# Shaping a minibinder against a Sutterella AlpA regulator

The target was an AlpA-family transcriptional regulator from Sutterella, possibly a single domain of it. Its site combined a phenylalanine-rich loop with a helical surface of hydrophobic and charged side chains.

Target sequence: MTKKKPTENEVNGLDQGRPAQHSEKAGFPFFYLRLRMVCEITGLSKTTVYEYSRNDPDFPKPVKLGATCTAWRSDELAAWMDSRPRALMEGMA

Starting minibinder, 65 residues: QNKEERIYKRFKRIIEEMLKKYPGSLSKNQIINLKILKKSIAEMMKEGGLEKLYKEFLKFFKKLQ

The two are predicted to dock like this:
């Protein structure tokens, strides 16, 4: 019984299930993304992700989930991606 | 392993269903977040925590219906 409680709550004394930044009516959940996934989703390099985390006031600030675990909230990343002034792929169809 | 894989498959299916059947009920941010999730769940399955997240998104999915 490997009941390691594989939940975002376990990595989060930080209340990761709180969906306050977008529609509260929907109660839309968020999850944590590690650096590799942030790079894959955005197309940015590791260096650029860190640079934007530090210098872009709209880019999500990383969350420390442990001494060696840094992550970004999915809902904040989605909001940053949606707020970019470029046309999204859906607009090009 | 088998349980986690079943949760992964179910999770992927509800994500695809939300995007396909209920796009008018989703904001642009939510659509982007669901696409991010779809790309992420295989890795999340390896780390644990997929089941709890699945249950939370299932609640959201039920509200769309």
């Amino acid at each position: 019984m490997t009941k390691k409680k594989p939940t975002e709550n376990e990595v989060n004394g930080l209340d990761q299930g709180r969906p306050a930044q977008h529609s509260e009516k929907a109660g839309f959940p968020f999850f944590y993304l590690r650096l590799r996934m942030v790079c894959e989703i955005t197309g940015l390099s590791k260096t650029t992700v860190y640079e934007y985390s530090r210098n872009d006031p709209d880019f999500p600030k990383p969350v420390k989930l442990g001494a060696t675990c840094t992550a970004w909230r999915s809902d904040e990343l989605a909001a940053w991606m949606d707020s970019r002034p470029r046309a999204l792929m859906e607009g090009m169809a | 392993q088998n349980k986690e894989e079943r949760i992964y498959k179910r999770f992927k299916r509800i994500i695809e269903e939300m995007l396909k059947k209920y796009p008018g009920s989703l904001s642009k941010n939510q659509i982007i977040n669901l696409k991010i999730l779809k790309k992420s769940i295989a890795e999340m399955m390896k780390e644990g925590g997929l089941e709890k997240l699945y249950k939370e998104f299932l609640k959201f999915f039920k509200k769309l219906q």

All structures and outcomes here were predicted by computation, and none was checked in the laboratory.

The binder's second helix lay across both parts of the site, while its third met target loop residues Phe28, Pro29 and Phe31. Each mutant was made from, and compared with, the best design so far, called the template. Mutations always refer to the binder.

## The second helix and the target's helical surface

The first mutant combined Asn33Tyr with Gly49Leu. Asn33 had touched target Phe28 and hydrogen-bonded to Ser74, while Gly49, in a loop, had no steady partner. Under these mutations, predicted affinity went down. The binder shifted, with Tyr33 against target Phe28, Pro29 and Phe31 and Leu49 against Asn12. A new hydrogen bond to the target's Pro29 backbone may have been a poor trade for Ser74.

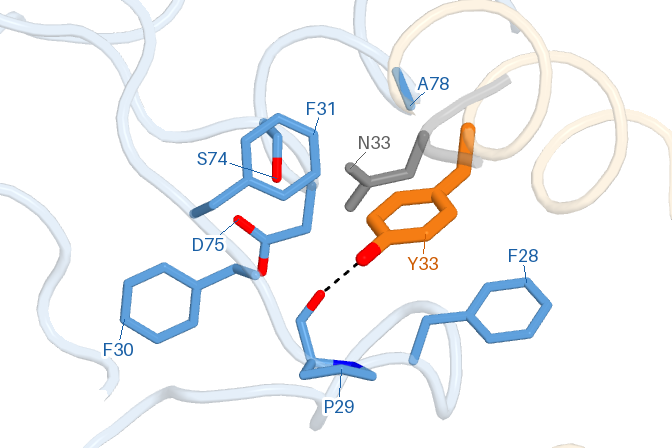
Asn33Tyr near target Phe28, Pro29 and Ser74, with the old side chain gray, the new one orange and target residues blue. Dashes in these pictures mark polar contacts in a single prediction; some don't hold up in repeat predictions, and the text doesn't count them.

Gly49Leu returned alongside Ile32His, which replaced a side chain nestled against target Ala78, Met81 and Asp82. This pair greatly worsened modelled binding. No reliable placement emerged, plausibly because polar histidine suited that largely hydrophobic patch badly.

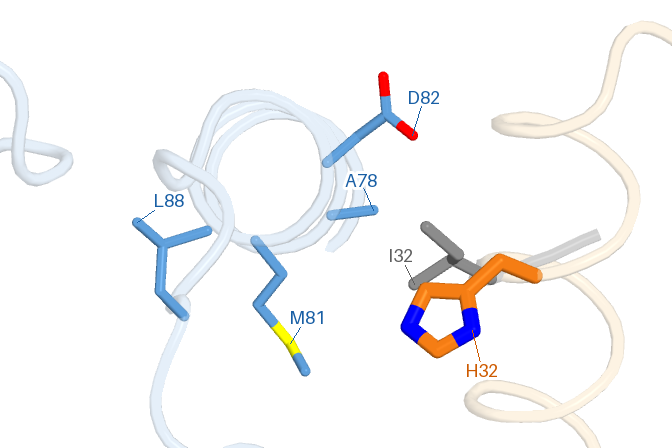
Ile32His beside target Ala78, Met81 and Asp82.

## The third helix and the aromatic loop

Leu50Phe, Leu53Met and Phe60Leu came together. Leu50 had no lasting contact, Leu53 had touched target Phe31, and Phe60 had touched Phe28. For predicted binding, the set was harmful. Met53 added target Pro29 and Leu60 kept Phe28, but the binder moved and its Phe57 lost Phe31, suggesting poorer aromatic packing.

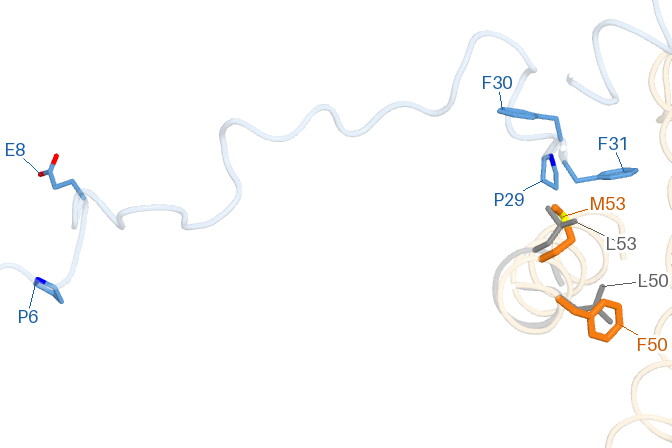
Leu53Met and Leu50Phe with target Pro29, Phe30 and Phe31.

Gly48Val changed a loop residue without a steady partner, and Phe57Ile removed a ring spanning target Phe28, Pro29 and Phe31. Under this pair, computed affinity fell. In the shifted complex Val48 reached target Glu10, but Ile57 missed Phe31, perhaps being too short to bridge the loop.

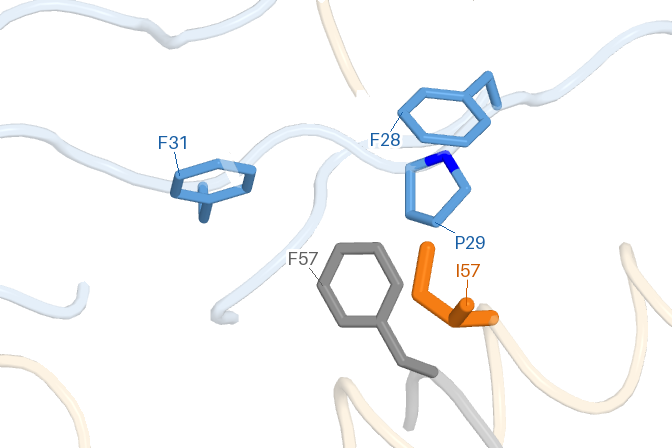
Phe57Ile beside target Phe28, Pro29 and Phe31.

Consider next Glu43Gln, at a contact with target Met37, plus Phe57Val and Phe60Leu, which removed two rings lying on the aromatic loop. Together they sharply worsened predicted binding. The binder shifted, and although Gln43 and Leu60 kept their partners, Val57 had none, which pointed to lost packing there.

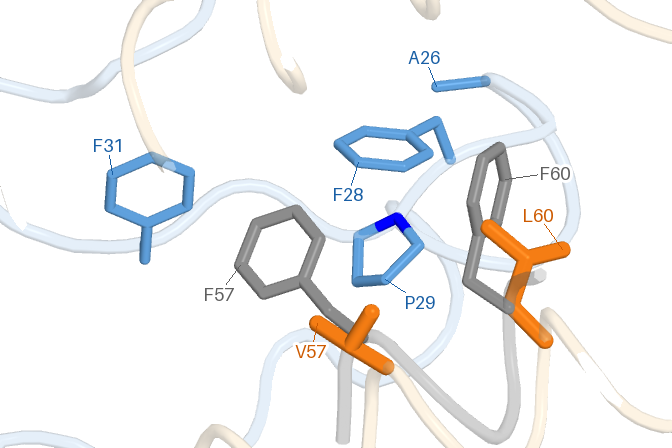
Phe57Val and Phe60Leu with target Phe28, Pro29 and Phe31.

## The polar rim

Lys28Arg was paired with Lys63Ser. Lys28 had rested against target Asp82, whereas Lys63 had no regular contact. For modelled binding, the pair was beneficial, and this mutant became the template. The binder resettled and Arg28 added a salt bridge to Asp82, while Ser63 stayed unengaged. Arginine's broad guanidinium group pairs well with carboxylates, a likely explanation, although neither mutation was tried alone.

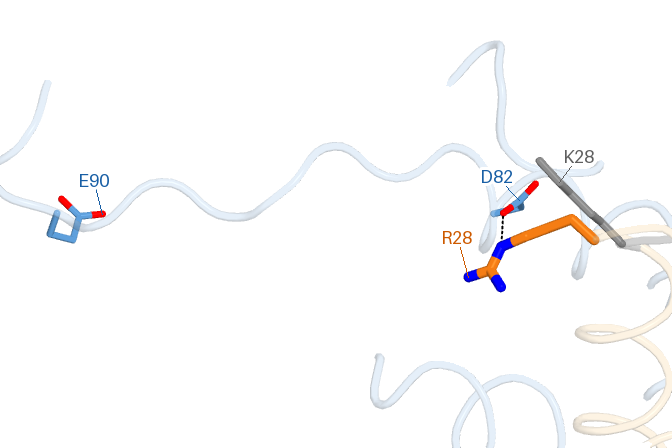
Lys28Arg with target Asp82 and Glu90.

Glu43Arg and Gly49Glu followed. In the new template, Glu43 touched target Met37 and formed a salt bridge with Arg36, while Gly49 remained free. Under these mutations, expected affinity dropped. Arg43 put positive charge beside target Arg36, probably turning attraction into repulsion, and Glu49 only grazed Asn12.

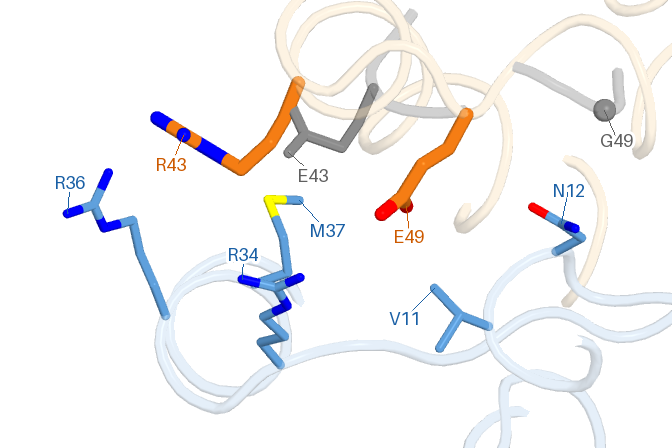
Glu43Arg and Gly49Glu with target Asn12, Arg36 and Met37.

Glu56Phe altered a contact with target Pro29, and Lys59Arg a salt bridge with target Glu24. The combination made predicted binding much worse. Phe56 added target Phe31, and Arg59 traded its bridge for Pro29. As the binder shifted, its Leu53 and Phe57 lost loop contacts, so the newcomers may have displaced useful packing.

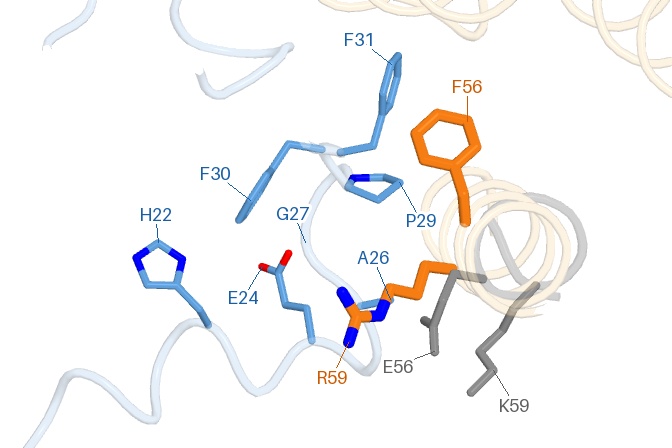
Glu56Phe and Lys59Arg with target Glu24, Pro29 and Phe31.

Glu56Phe was tried again with Asn29Ser. Asn29 had touched target Ala78 and hydrogen-bonded to the Asp75 backbone. For computed binding, this pairing was harmful. Ser29 lost that bond, and Phe56 covered target Pro29, Phe30 and Phe31 in a shifted complex. Binder Leu53 again lost Phe31, consistent with competition for the loop.

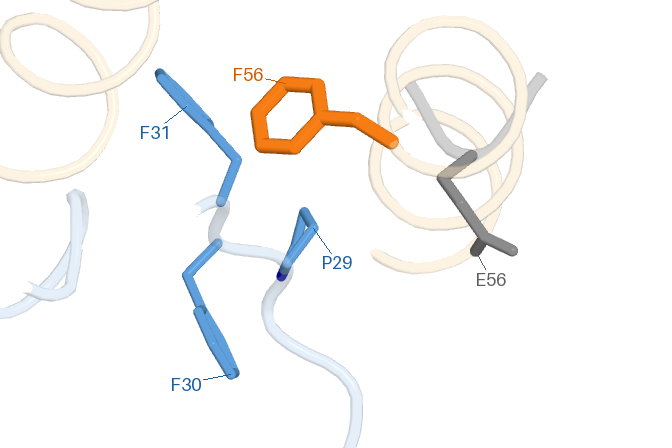
Glu56Phe with target Pro29, Phe30 and Phe31, the old binder overlaid on the new pose.

## The hydrophobic centre and its neighbours

Arg28Gln removed the charge paired with target Asp82, and Ile32Tyr enlarged the residue on target Ala78, Met81 and Asp82. Under the two, predicted affinity fell steeply. No dependable complex was found. Like histidine, tyrosine may have fitted position 32 poorly, though losing the salt bridge could also have mattered.

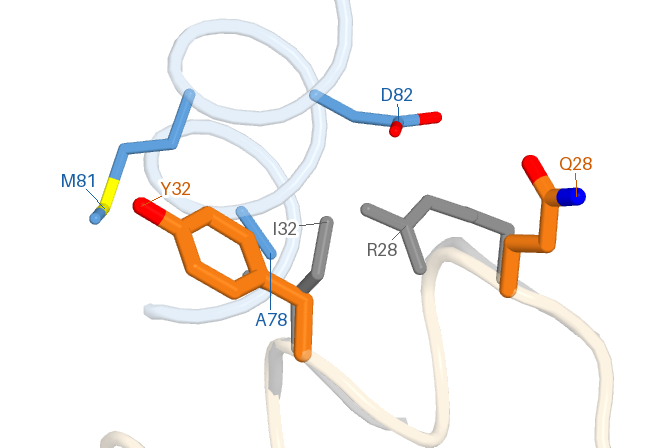
Ile32Tyr and Arg28Gln overlaid on the template's pose, near target Ala78, Met81 and Asp82.

Take next Leu34Tyr, at a contact with target Phe28, and Lys52Ile, at a position with no steady partner. They greatly worsened modelled binding. The binder's position became uncertain, so no contacts explained the result, although crowding by tyrosine was one possibility.

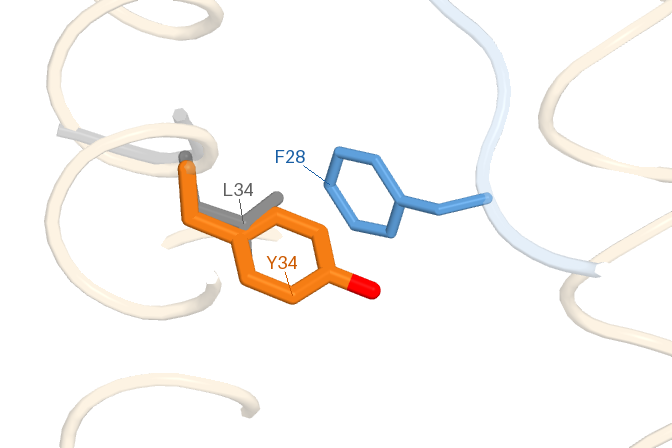
Leu34Tyr overlaid on the template's pose, beside target Phe28.

Leu34Ile, Phe57Leu and Phe60Trp changed three residues surrounding target Phe28. For predicted binding, the trio made little difference, and the template was kept. All three still touched Phe28. Leu57 lost target Pro29 and Phe31, but Trp60 picked up the former and binder Ser40 the latter, which may have compensated.

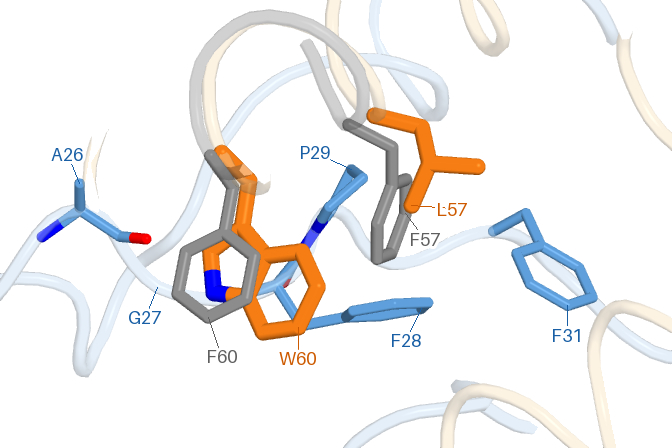
Phe60Trp and Phe57Leu with target Gly27, Phe28, Pro29 and Phe31.

The next mutant carried Asn29Ala, Met44Ile and Lys55Arg. Asn29 had bonded to the target's Asp75 backbone, Met44 had touched target Phe31, and Lys55 had no stable contact. Under these mutations, predicted affinity went up, and all three entered the template. The binder shifted, with Ala29 skimming target Ala78, Ala79 and Asp82, Ile44 keeping Phe31, and Arg55 remaining free. These contacts did not explain the gain, though alanine's preference for helices might have contributed.

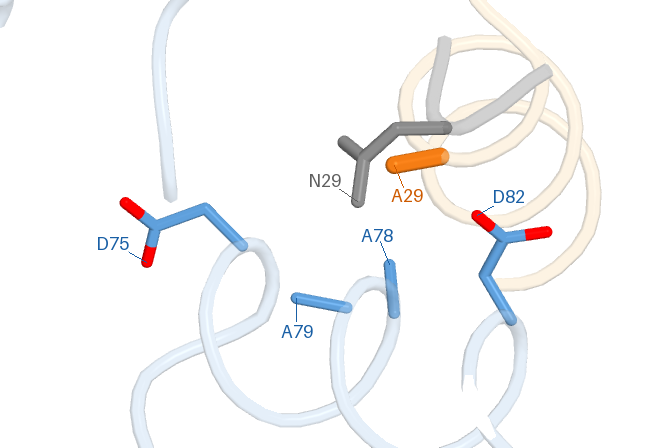
Asn29Ala with target Asp75, Ala78, Ala79 and Asp82.

Lys52Phe, at a noncontacting position, came with Phe57Asp, which replaced the ring across target Phe28, Pro29 and Phe31. The pair severely worsened computed binding. In a rearranged complex, Phe52 merely brushed target Tyr32 and Asp57 brushed Phe30, while binder Ile36 lost Phe31. A carboxylate is costly to pull out of water and probably suited this greasy surface badly.

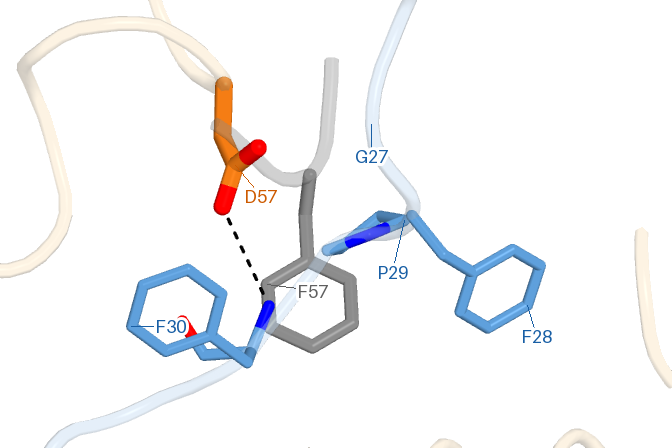
Phe57Asp with target Phe28, Pro29 and Phe30, the old binder overlaid on the new pose.

Arg28His, Leu34Arg and Ser40Asp arrived together. Arg28 had paired with target Asp82, Leu34 had touched Phe28, and Ser40 had lightly met Phe31, Leu33, Met37 and Ile41. For expected binding, the set was very harmful. No trustworthy arrangement resulted, perhaps because two new charges faced hydrophobic surfaces just as the bridging arginine was removed.

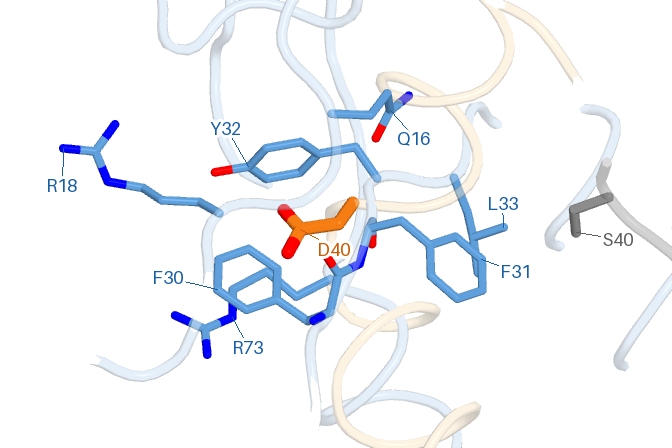
Ser40Asp overlaid on the template's pose, near target Phe31 and Leu33.

Gln30Tyr and Leu37Tyr replaced residues lying against target Phe28 and Phe31, respectively. Under this pair, modelled affinity plunged. The binder could not be placed with confidence, and there may have been too little room for the added rings.

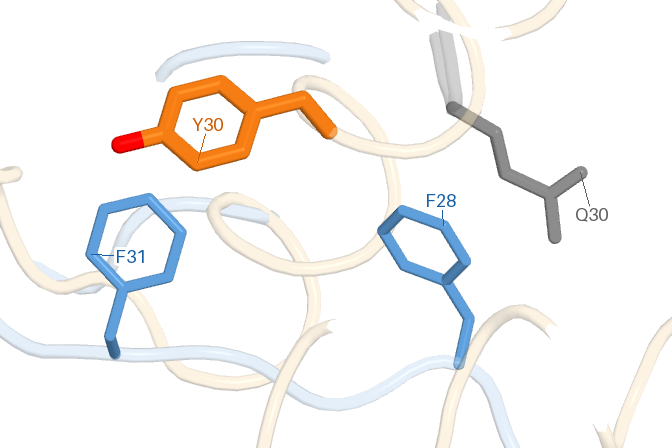
Gln30Tyr overlaid on the template's pose, with target Phe28 and Phe31.

## The aromatic loop and the flanks of the site

Consider Glu56Leu with Phe60Trp, at contacts with target Pro29 and Phe28, respectively. These worsened predicted binding. Trp60 spread over target Gly27, Phe28 and Pro29 and hydrogen-bonded to the Gly27 backbone, but Leu56 scarcely reached the target and binder Phe57 lost Phe31. Since tryptophan had been tolerated in another combination, losing Glu56 was a reasonable suspect.

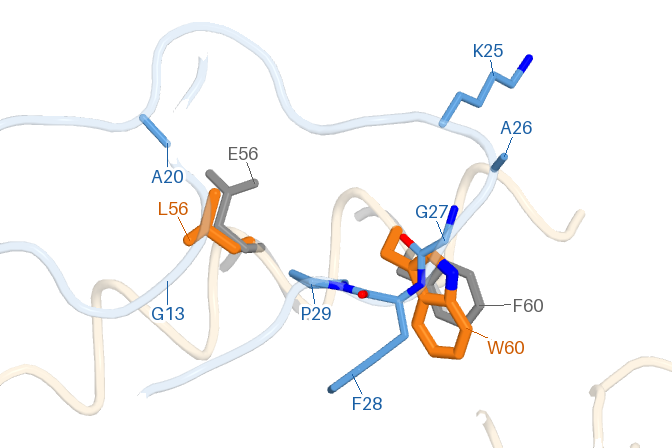
Phe60Trp and Glu56Leu with target Ala20, Gly27, Phe28 and Pro29.

Gln30Glu, Glu47Ser and Leu53Thr changed, in turn, a contact with target Phe28, a salt bridge with Arg34, and packing against Gln16 and Phe31. For computed binding, they were harmful. The binder shifted and Glu30 paired with target Lys25, but Ser47 and Thr53 disengaged, and binder Asn33 lost its bond to Ser74. The new bridge apparently could not cover those losses.

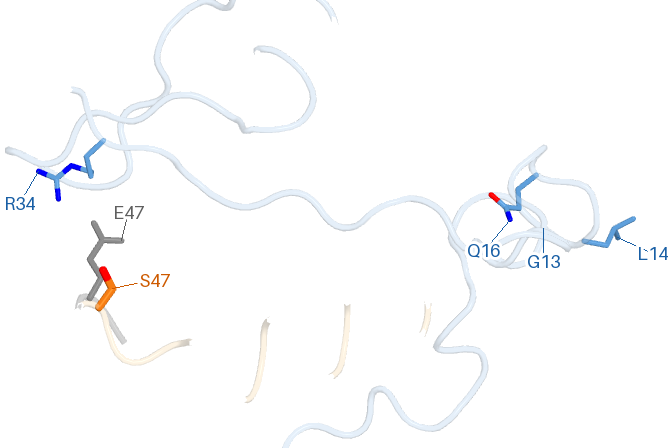
Glu47Ser with target Gln16 and Arg34.

Ala29Leu enlarged a residue skimming target Ala78, Ala79 and Asp82, and Leu37Trp enlarged one resting on target Phe31. Under these mutations, predicted affinity went far down. No convincing complex emerged, possibly because the extra bulk held the second helix off the target.

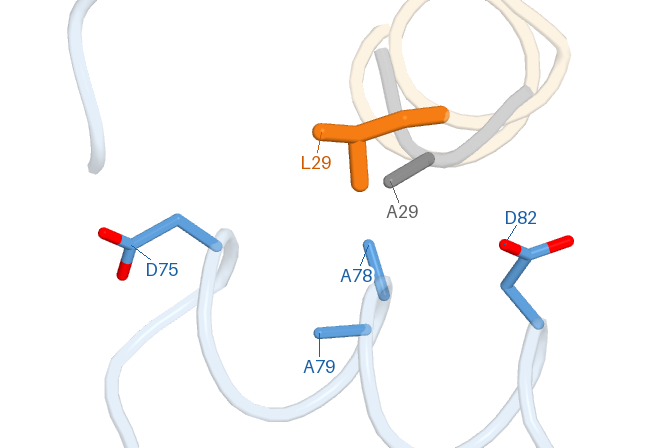
Ala29Leu overlaid on the template's pose, near target Ala78, Ala79 and Asp82.

## What this target wants

The best design carried Lys28Arg, Asn29Ala, Met44Ile, Lys55Arg and Lys63Ser. Its interface was confidently modelled, and its predicted binding was far better than that of the starting design.

Final sequence: QNKEERIYKRFKRIIEEMLKKYPGSLSRAQIINLKILKKSIAEIMKEGGLEKLYREFLKFFKSLQ

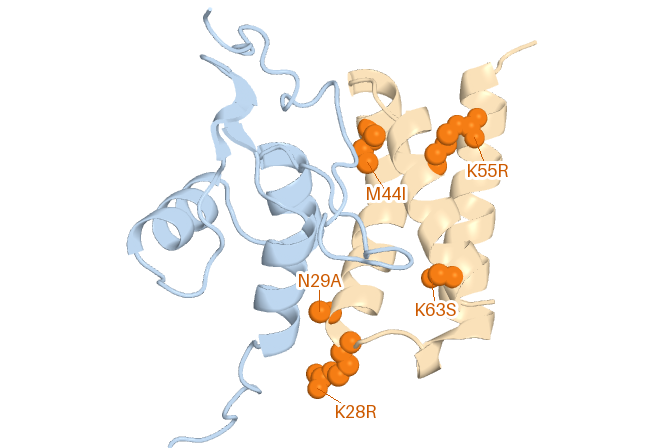
The final complex, with the target pale blue, the binder pale orange and side chains that differ from the start as orange spheres.

The predictions favored an aliphatic face on the second helix: Ile32 on target Ala78 and Met81, Leu34 on Phe28, Ile36 among Phe31, Leu33, Ile41 and Ala78, and Leu37 and Ile44 on Phe31. From the third helix, they favored Leu53 and the rings of Phe57 and Phe60 against the target's aromatic loop. Leucine at binder position 57 was tolerated in a mutant that also had Trp60 and Ile34.

Around that core, the models preferred complementary charges, with binder Arg28, Glu43 and Glu47 facing target Asp82, Arg36 and Arg34, respectively. They also favored a small alanine at binder position 29, Asn33 bonded to target Ser74, and Glu56 beside target Pro29.

Because mutations always came in groups, these individual preferences remained inferences. With that caution, the predictions argued against rings at binder positions 32, 34 and 37, small or charged residues at 57, new charges in the hydrophobic centre, and extra contacts bought at the expense of existing packing or salt bridges.